Designing a minibinder for a gamma-glutamylcyclotransferase AIG2-like protein

This site asks a binder to cover exposed aromatic and aliphatic side chains while accommodating the acidic groups beside them, which are costly to remove from water. It belongs to a gamma-glutamylcyclotransferase AIG2-like domain-containing protein from Spirosomataceae. All structures and binding outcomes here are computational estimates, and none has been measured.

Target sequence, possibly one domain of the protein: MTDLLFVYGTLMQQAANPFSEHLRQHSRYIGRGSFPGQLYLVSWYPGAVSDPAAPTNVCGEVFQLLQPDLTLPLLDEYEDTAGDTGEFIRKPVTVSILGQQKRCWVYLYNFSVEKLVHIPTGDFRPYLK

Starting binder, 88 residues: GGRRGRRRRRRRREEEDRRAIRAFHPFAAILNPILAVLRRELVGILVEEADDEEEEEEIRADVKASLARLRKGILEIAFGLPVAAARQ

In the starting model, the binder's first helix lays Ile21 and Phe24 against target Phe19 and Leu74. On its second helix, Lys72 forms a salt bridge with target Glu79, and Glu76 hydrogen-bonds to target Trp44. Every swap is made in the binder, on the best design so far, called the current lead.

Round 1. With His25Asn and Phe79Tyr, predicted binding is essentially unchanged, and the starting design stays. Binder Tyr79 covers target Pro18, Phe19 and Leu74, where phenylalanine only grazed the proline, but binder position 25 loses its hydrogen bond to target Glu77. Gain and loss may cancel, though the pose also shifts.

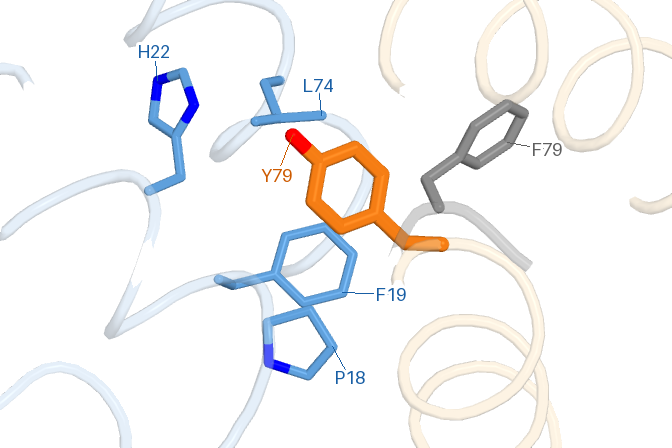
Phe79Tyr near target Pro18, Phe19, His22 and Leu74, with the old binder laid onto the new pose, the old side chain gray, the new one orange and target residues blue. Dashes in these pictures mark polar contacts in a single prediction; a bond that most other predictions lack is treated as absent in the text.

Round 2. His25Arg and Lys72Arg leave the prediction about level and are not kept. Binder Arg25 hydrogen-bonds to the backbone of target Pro73 in place of histidine's bond to target Glu77. Binder Arg72 reproduces lysine's contacts with target Trp44, Tyr45 and Glu79, suggesting that either long cation fits there.

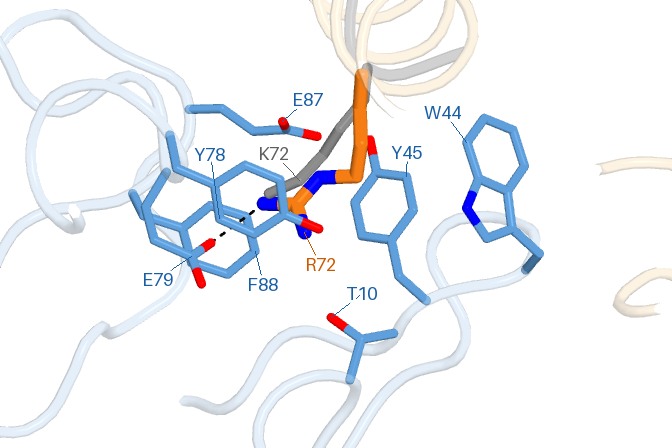
Lys72Arg among target Trp44, Tyr45, Tyr78 and Glu79.

Round 3. Glu58Asp, Ala68Met, Ala86Gly and Arg87Met come out far behind in the prediction and are dropped. Binder Ala68 lay against target Glu87 and Phe111, where methionine might be too bulky. The variant cannot be placed reliably on the target, however, so no contacts establish the cause.

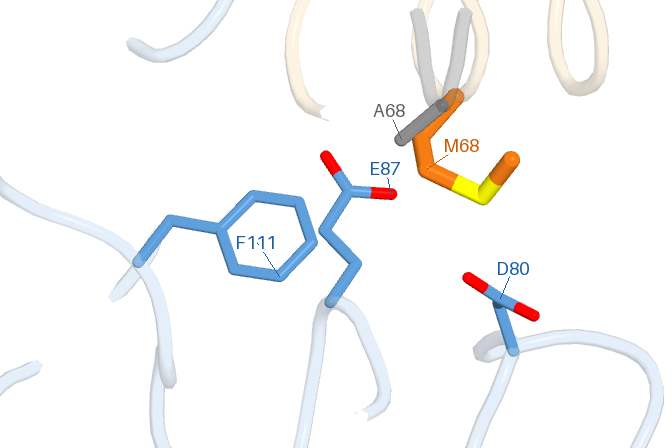
Ala68Met with target Asp80, Glu87 and Phe111.

Round 4. Phe24Tyr with Gly73Leu is predicted to weaken binding, so the current lead stands. Binder Tyr24 keeps the contacts with target Phe19 and Leu74 and hydrogen-bonds to the backbone of target Tyr78. Binder Leu73 presses against target Trp44, which glycine only brushed. The pose shifts and binder Asp17 leaves target Pro18, so the added bulk may cost more elsewhere than it gains locally.

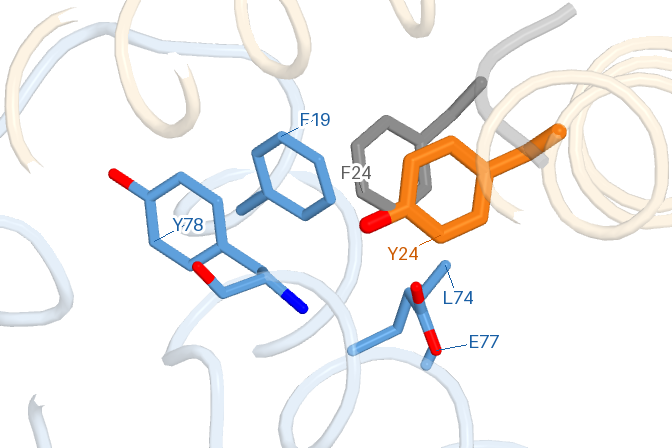
Phe24Tyr beside target Phe19, Leu74, Glu77 and Tyr78.

Round 5. For Glu14Leu, Phe24Gln, Glu76Gln and Gln88Leu, the predicted effect is negative, and none is retained. In a shifted pose, binder Gln24 loses the ring's contacts with target Phe19, Leu74, Glu77 and Tyr78. The hydrogen bond from binder position 76 moves from target Trp44 to Tyr78, and neither new leucine settles on the target. Losing the ring's nonpolar cover is a plausible cause, though it is not isolated.

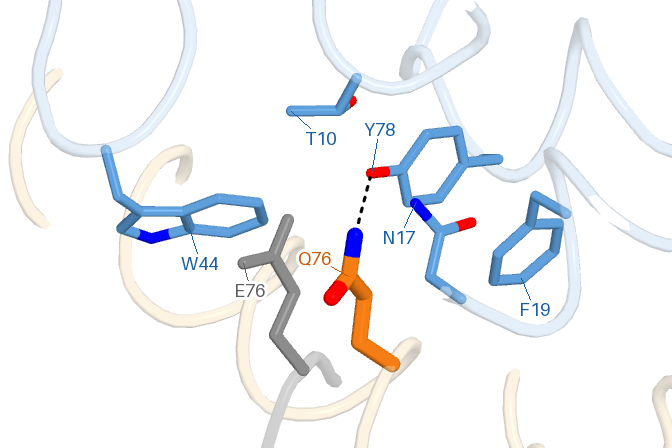
Glu76Gln among target Asn17, Phe19, Trp44 and Tyr78.

Round 6. The variant with Glu14Lys, Lys64Leu, Lys72Arg and Phe79Leu is inferior by the score and is set aside. Binder Lys14 removes a like-charge pairing with target Glu21, while binder Leu64 and Arg72 keep their predecessors' partners. Binder Leu79 gives up only a faint contact with target Pro18. These changes do not explain the decline.

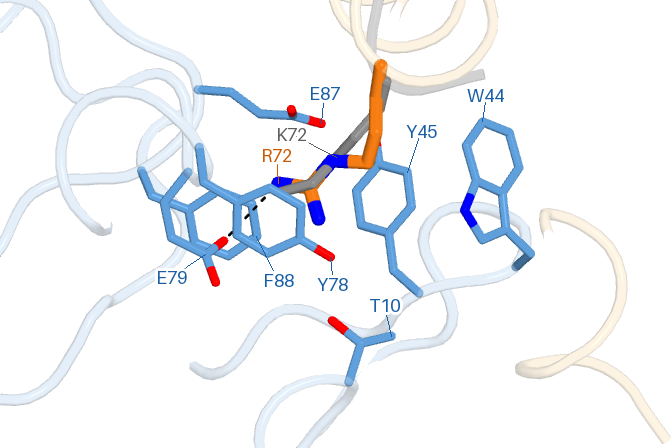
Lys72Arg with target Trp44, Tyr45, Glu79 and Phe88.

Round 7. Ala23Pro and Phe79Tyr are predicted to strengthen binding, and both enter the current lead. The pose shifts, and binder Tyr79 spreads over target Pro18, Phe19 and Leu74 and hydrogen-bonds to target Glu77. Binder Arg71 gains a salt bridge with target Asp80. A ring with a polar tip seems suited to a nonpolar patch with an acidic rim. Still, tyrosine brought no net gain in round 1, and binder Pro23, though it has no lasting target contact, may contribute by reshaping its helix.

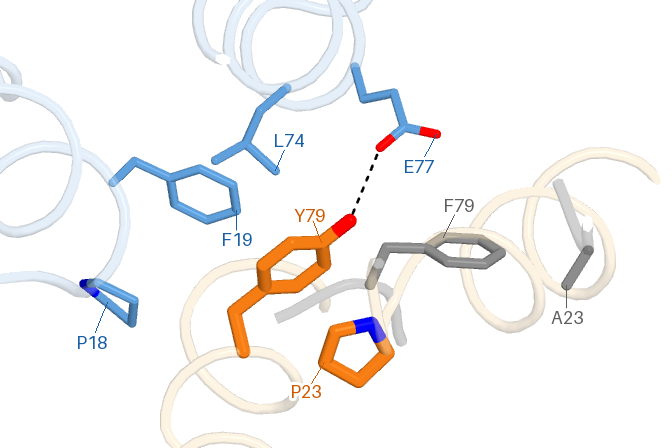
Phe79Tyr and Ala23Pro with target Pro18, Phe19, Leu74 and Glu77, the old binder laid onto the new pose.

Round 8. After Arg69His and Gly73Ala, predicted binding is reduced, and the pair is discarded. Binder His69 stays against target Ser43 and Tyr45 but lacks arginine's hydrogen bond to the backbone of target Val42. Binder Ala73 meets target Trp44, while binder Glu76 loses its hydrogen bond to that ring. The lost polar contacts may outweigh the added packing in this design.

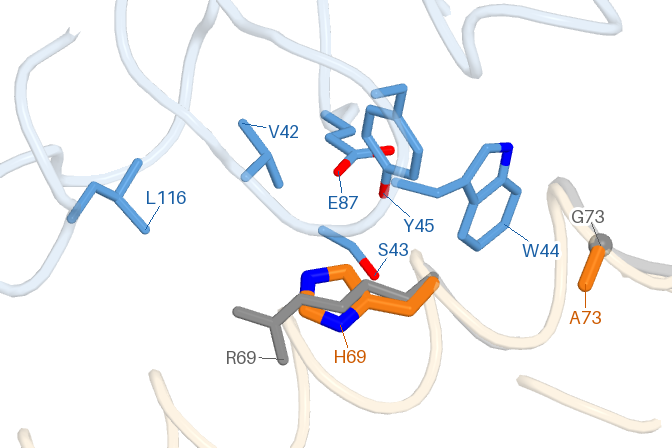
Arg69His and Gly73Ala beside target Val42, Ser43, Trp44 and Tyr45.

Round 9. Val47Glu, Arg69His, Glu76Gln and Tyr79Phe have a strongly negative predicted effect, leaving the current lead in place. Binder positions 69, 76 and 79 keep their packing but lose hydrogen bonds to target Val42, Trp44 and Glu77, respectively. Binder Glu47 has no regular partner on the target. Accumulated polar losses could account for the drop, but no single swap can be blamed.

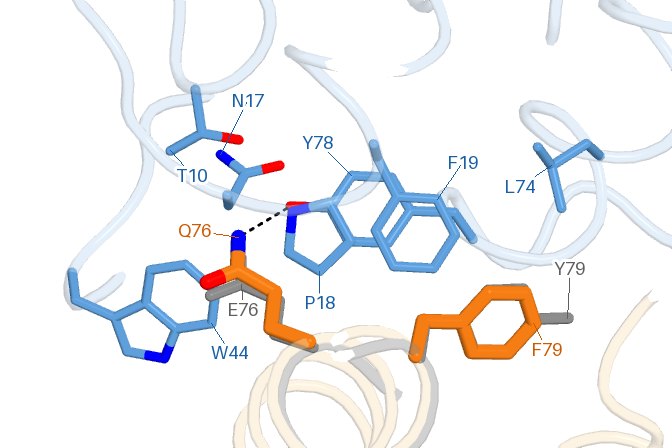
Glu76Gln and Tyr79Phe with target Pro18, Phe19, Trp44, Leu74 and Tyr78.

Round 10. Asp62Val with Arg69Tyr falls far behind in the prediction and is not carried forward. Binder Tyr69 lies against target Ser43 and Trp44, giving up target Tyr45 and the backbone bond to target Val42. Binder Lys72 and Glu76 also lose hydrogen bonds, so the large ring may disturb its neighbors. Binder Val62 loses only a glancing contact with target Lys115.

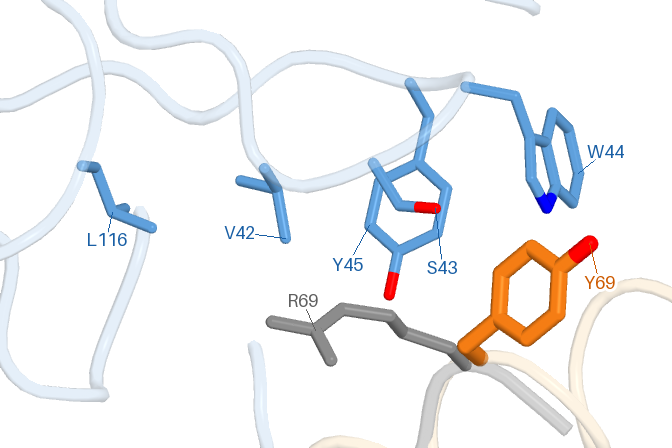
Arg69Tyr next to target Val42, Ser43, Trp44 and Tyr45.

Round 11. Gly73Ala and Pro82Ala come out ahead in the prediction and join the current lead. The methyl of binder Ala73 rests on target Trp44, and binder Asp17 gains a hydrogen bond to target His26. Binder Ala82 does not engage the target, but alanine generally favors a helix more than glycine or proline does, so both swaps may steady the second helix. Given round 8, any benefit of Gly73Ala appears to depend on what accompanies it.

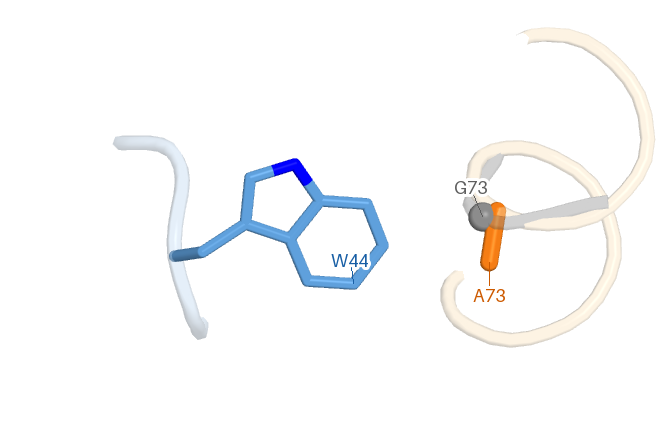
Gly73Ala beside target Trp44.

Round 12. Arg69Trp and Leu75Val are predicted to weaken binding greatly, and neither is kept. Binder Trp69 adds target Trp44 to arginine's partners, and binder Val75 sits against target Phe19 and Tyr78, which leucine only skimmed. On the first helix, however, binder Arg13 and Asp17 lose target Gln25 and His26. As in round 10, a large ring at binder position 69 may interfere with seating elsewhere.

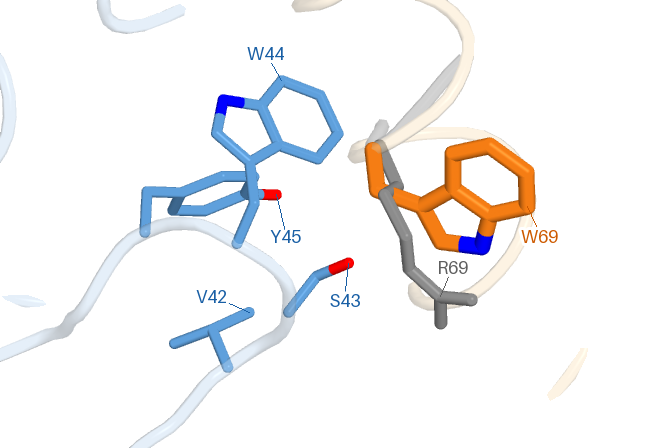
Arg69Trp with target Val42, Ser43, Trp44 and Tyr45.

Round 13. With Leu75Glu and Arg87Tyr, the design is inferior by the score, so the current lead holds. Binder Glu75 makes fuller contact with target Phe19 and Glu77 than leucine did, but puts one carboxylate near another. Repulsion and the cost of stripping water from a charge are likely penalties. Binder position 87 stays off the interface.

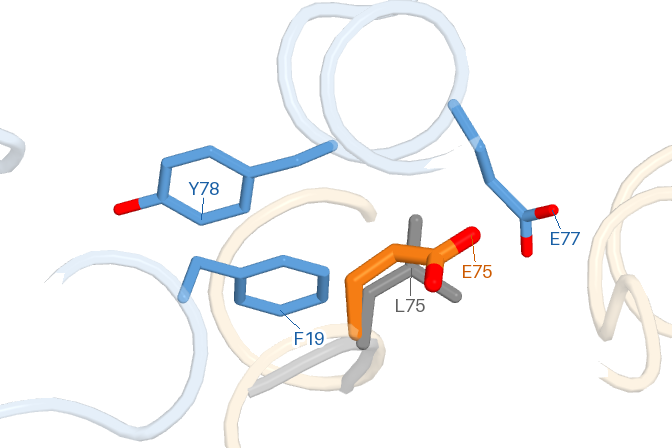
Leu75Glu near target Phe19, Glu77 and Tyr78.

Round 14. Ala29Gly and Arg71Ala sharply reduce predicted binding and are dropped. Binder Arg71 hydrogen-bonded to the backbone of target Glu77 and paired with target Asp80, and alanine does neither. This suggests that a long cation matters at the acidic edge, although binder Gly29, which has no stable target contact, may also loosen the first helix.

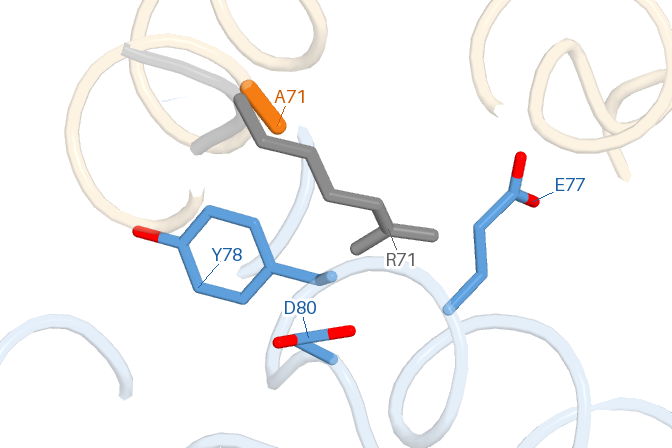
Arg71Ala beside target Glu77, Tyr78 and Asp80.

Round 15. For Pro23Ala, Pro26Ala, Glu56Lys and Arg69His, the predicted effect is positive, and all pass into the current lead. Of these positions only binder 69 touches the target, with histidine adding target Val42 to Ser43 and Tyr45. Binder Asn32 and Tyr79 gain hydrogen bonds to target Glu77 and His22, respectively, while binder Arg71 loses its salt bridge with target Asp80. Since the same histidine was in the losing designs of rounds 8 and 9, removing prolines from the first helix may be what helps, though that is not tested alone.

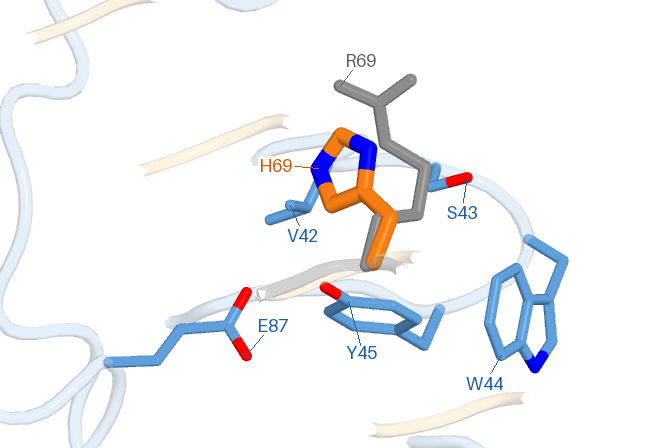
Arg69His among target Val42, Ser43, Trp44 and Tyr45.

Round 16. Val47Gln, Glu76Gln, Tyr79Phe and Leu81Arg leave predicted binding about the same and are not adopted. Binder Gln76 keeps the hydrogen bond to target Tyr78 and adds contact with target Asn17 and Trp44. Binder Phe79 covers the same patch without bonding to target His22, and the other swaps find no target partner. Unlike in round 9, the current lead has no bond from binder 76 to target Trp44 or from binder 79 to target Glu77 to lose, which may explain the tolerance.

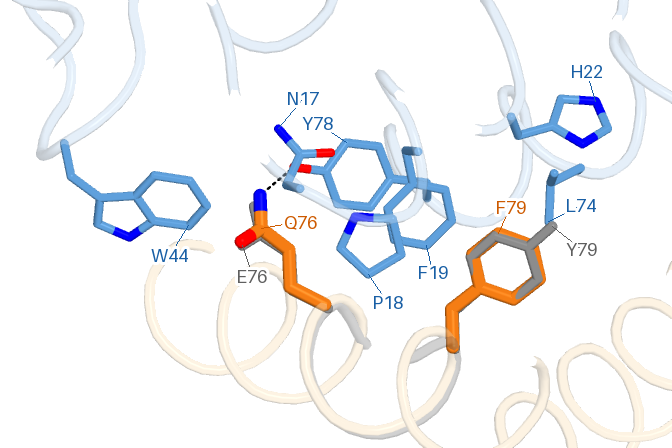
Glu76Gln and Tyr79Phe with target Phe19, His22, Trp44, Leu74 and Tyr78.

Round 17. The predicted effect of Glu58Tyr, Asp62Gly, Lys64Leu and Ala65Thr is roughly neutral, so the current lead remains. Binder position 58 loses its salt bridge with target Lys115, and position 62 its faint contact there. Binder Leu64 leans on target Phe111 as lysine did, and binder Thr65, like alanine, only grazes it. The salt bridge appears to contribute little.

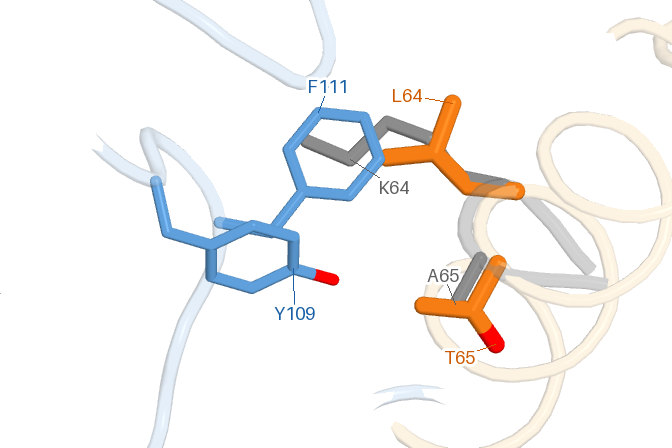
Lys64Leu and Ala65Thr near target Tyr109 and Phe111.

Round 18. Arg18Lys and Glu58Arg roughly tie with the current lead in the prediction and are left out. Binder Lys18 loses arginine's hydrogen bond to target Gln67 and most of its contact with target Leu70. Binder Arg58 faces target Lys115 with a like charge where there was a salt bridge. The contacts alone would suggest a loss, but water may screen these groups.

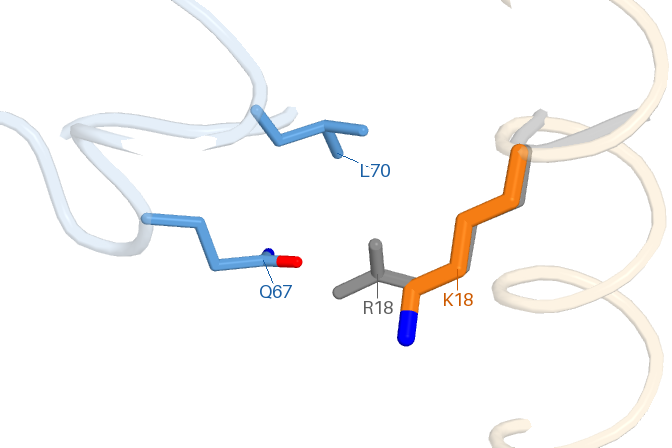
Arg18Lys beside target Gln67 and Leu70.

The best design overall comes from round 15. It is far superior to the start by the score, and its interface is predicted with confidence. It carries Pro26Ala, Glu56Lys, Arg69His, Gly73Ala, Phe79Tyr and Pro82Ala, with binder position 23 back at alanine.

Final binder: GGRRGRRRRRRRREEEDRRAIRAFHAFAAILNPILAVLRRELVGILVEEADDEEEKEEIRADVKASLAHLRKAILEIAYGLAVAAARQ

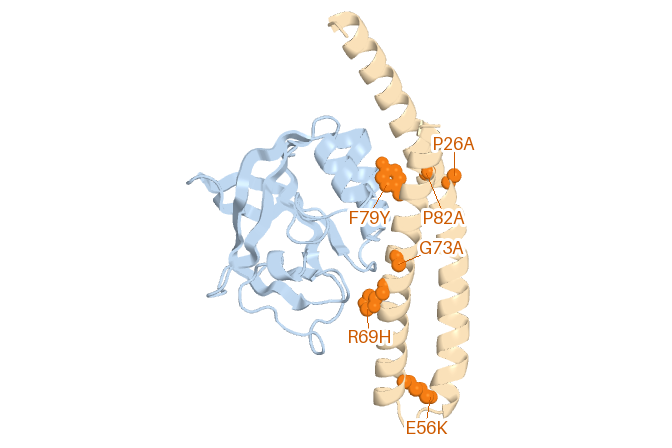
The whole final complex, with the target pale blue, the binder pale orange and side chains that differ from the start as orange spheres.

The predictions favor a binder that covers the patch around target Phe19 and Leu74 with nonpolar side chains: isoleucine at binder position 21, phenylalanine at 24 and an aromatic ring at 79, whose hydroxyl seems dispensable in some settings. Along the acidic edge they favor long cations, with binder Arg71 by target Glu77 and Asp80, and lysine, or perhaps arginine, at binder 72 reaching across target Trp44 and Tyr45 to Glu79. The best model also sets a small alanine at binder 73 against target Trp44, and a hydrogen-bonding side chain at binder 76 against target Tyr78.

Binder position 69 accommodates arginine or, depending on context, histidine. Alanine in place of binder Pro26 and Pro82 accompanies predicted gains, while binder positions 18, 58, 64 and 65 appear permissive in the best design. The predictions disfavor designs with tyrosine or tryptophan at binder 69, an acid at 75, alanine at 71, or glutamine or tyrosine at 24. Each of these preferences is inferred from swaps made in combination.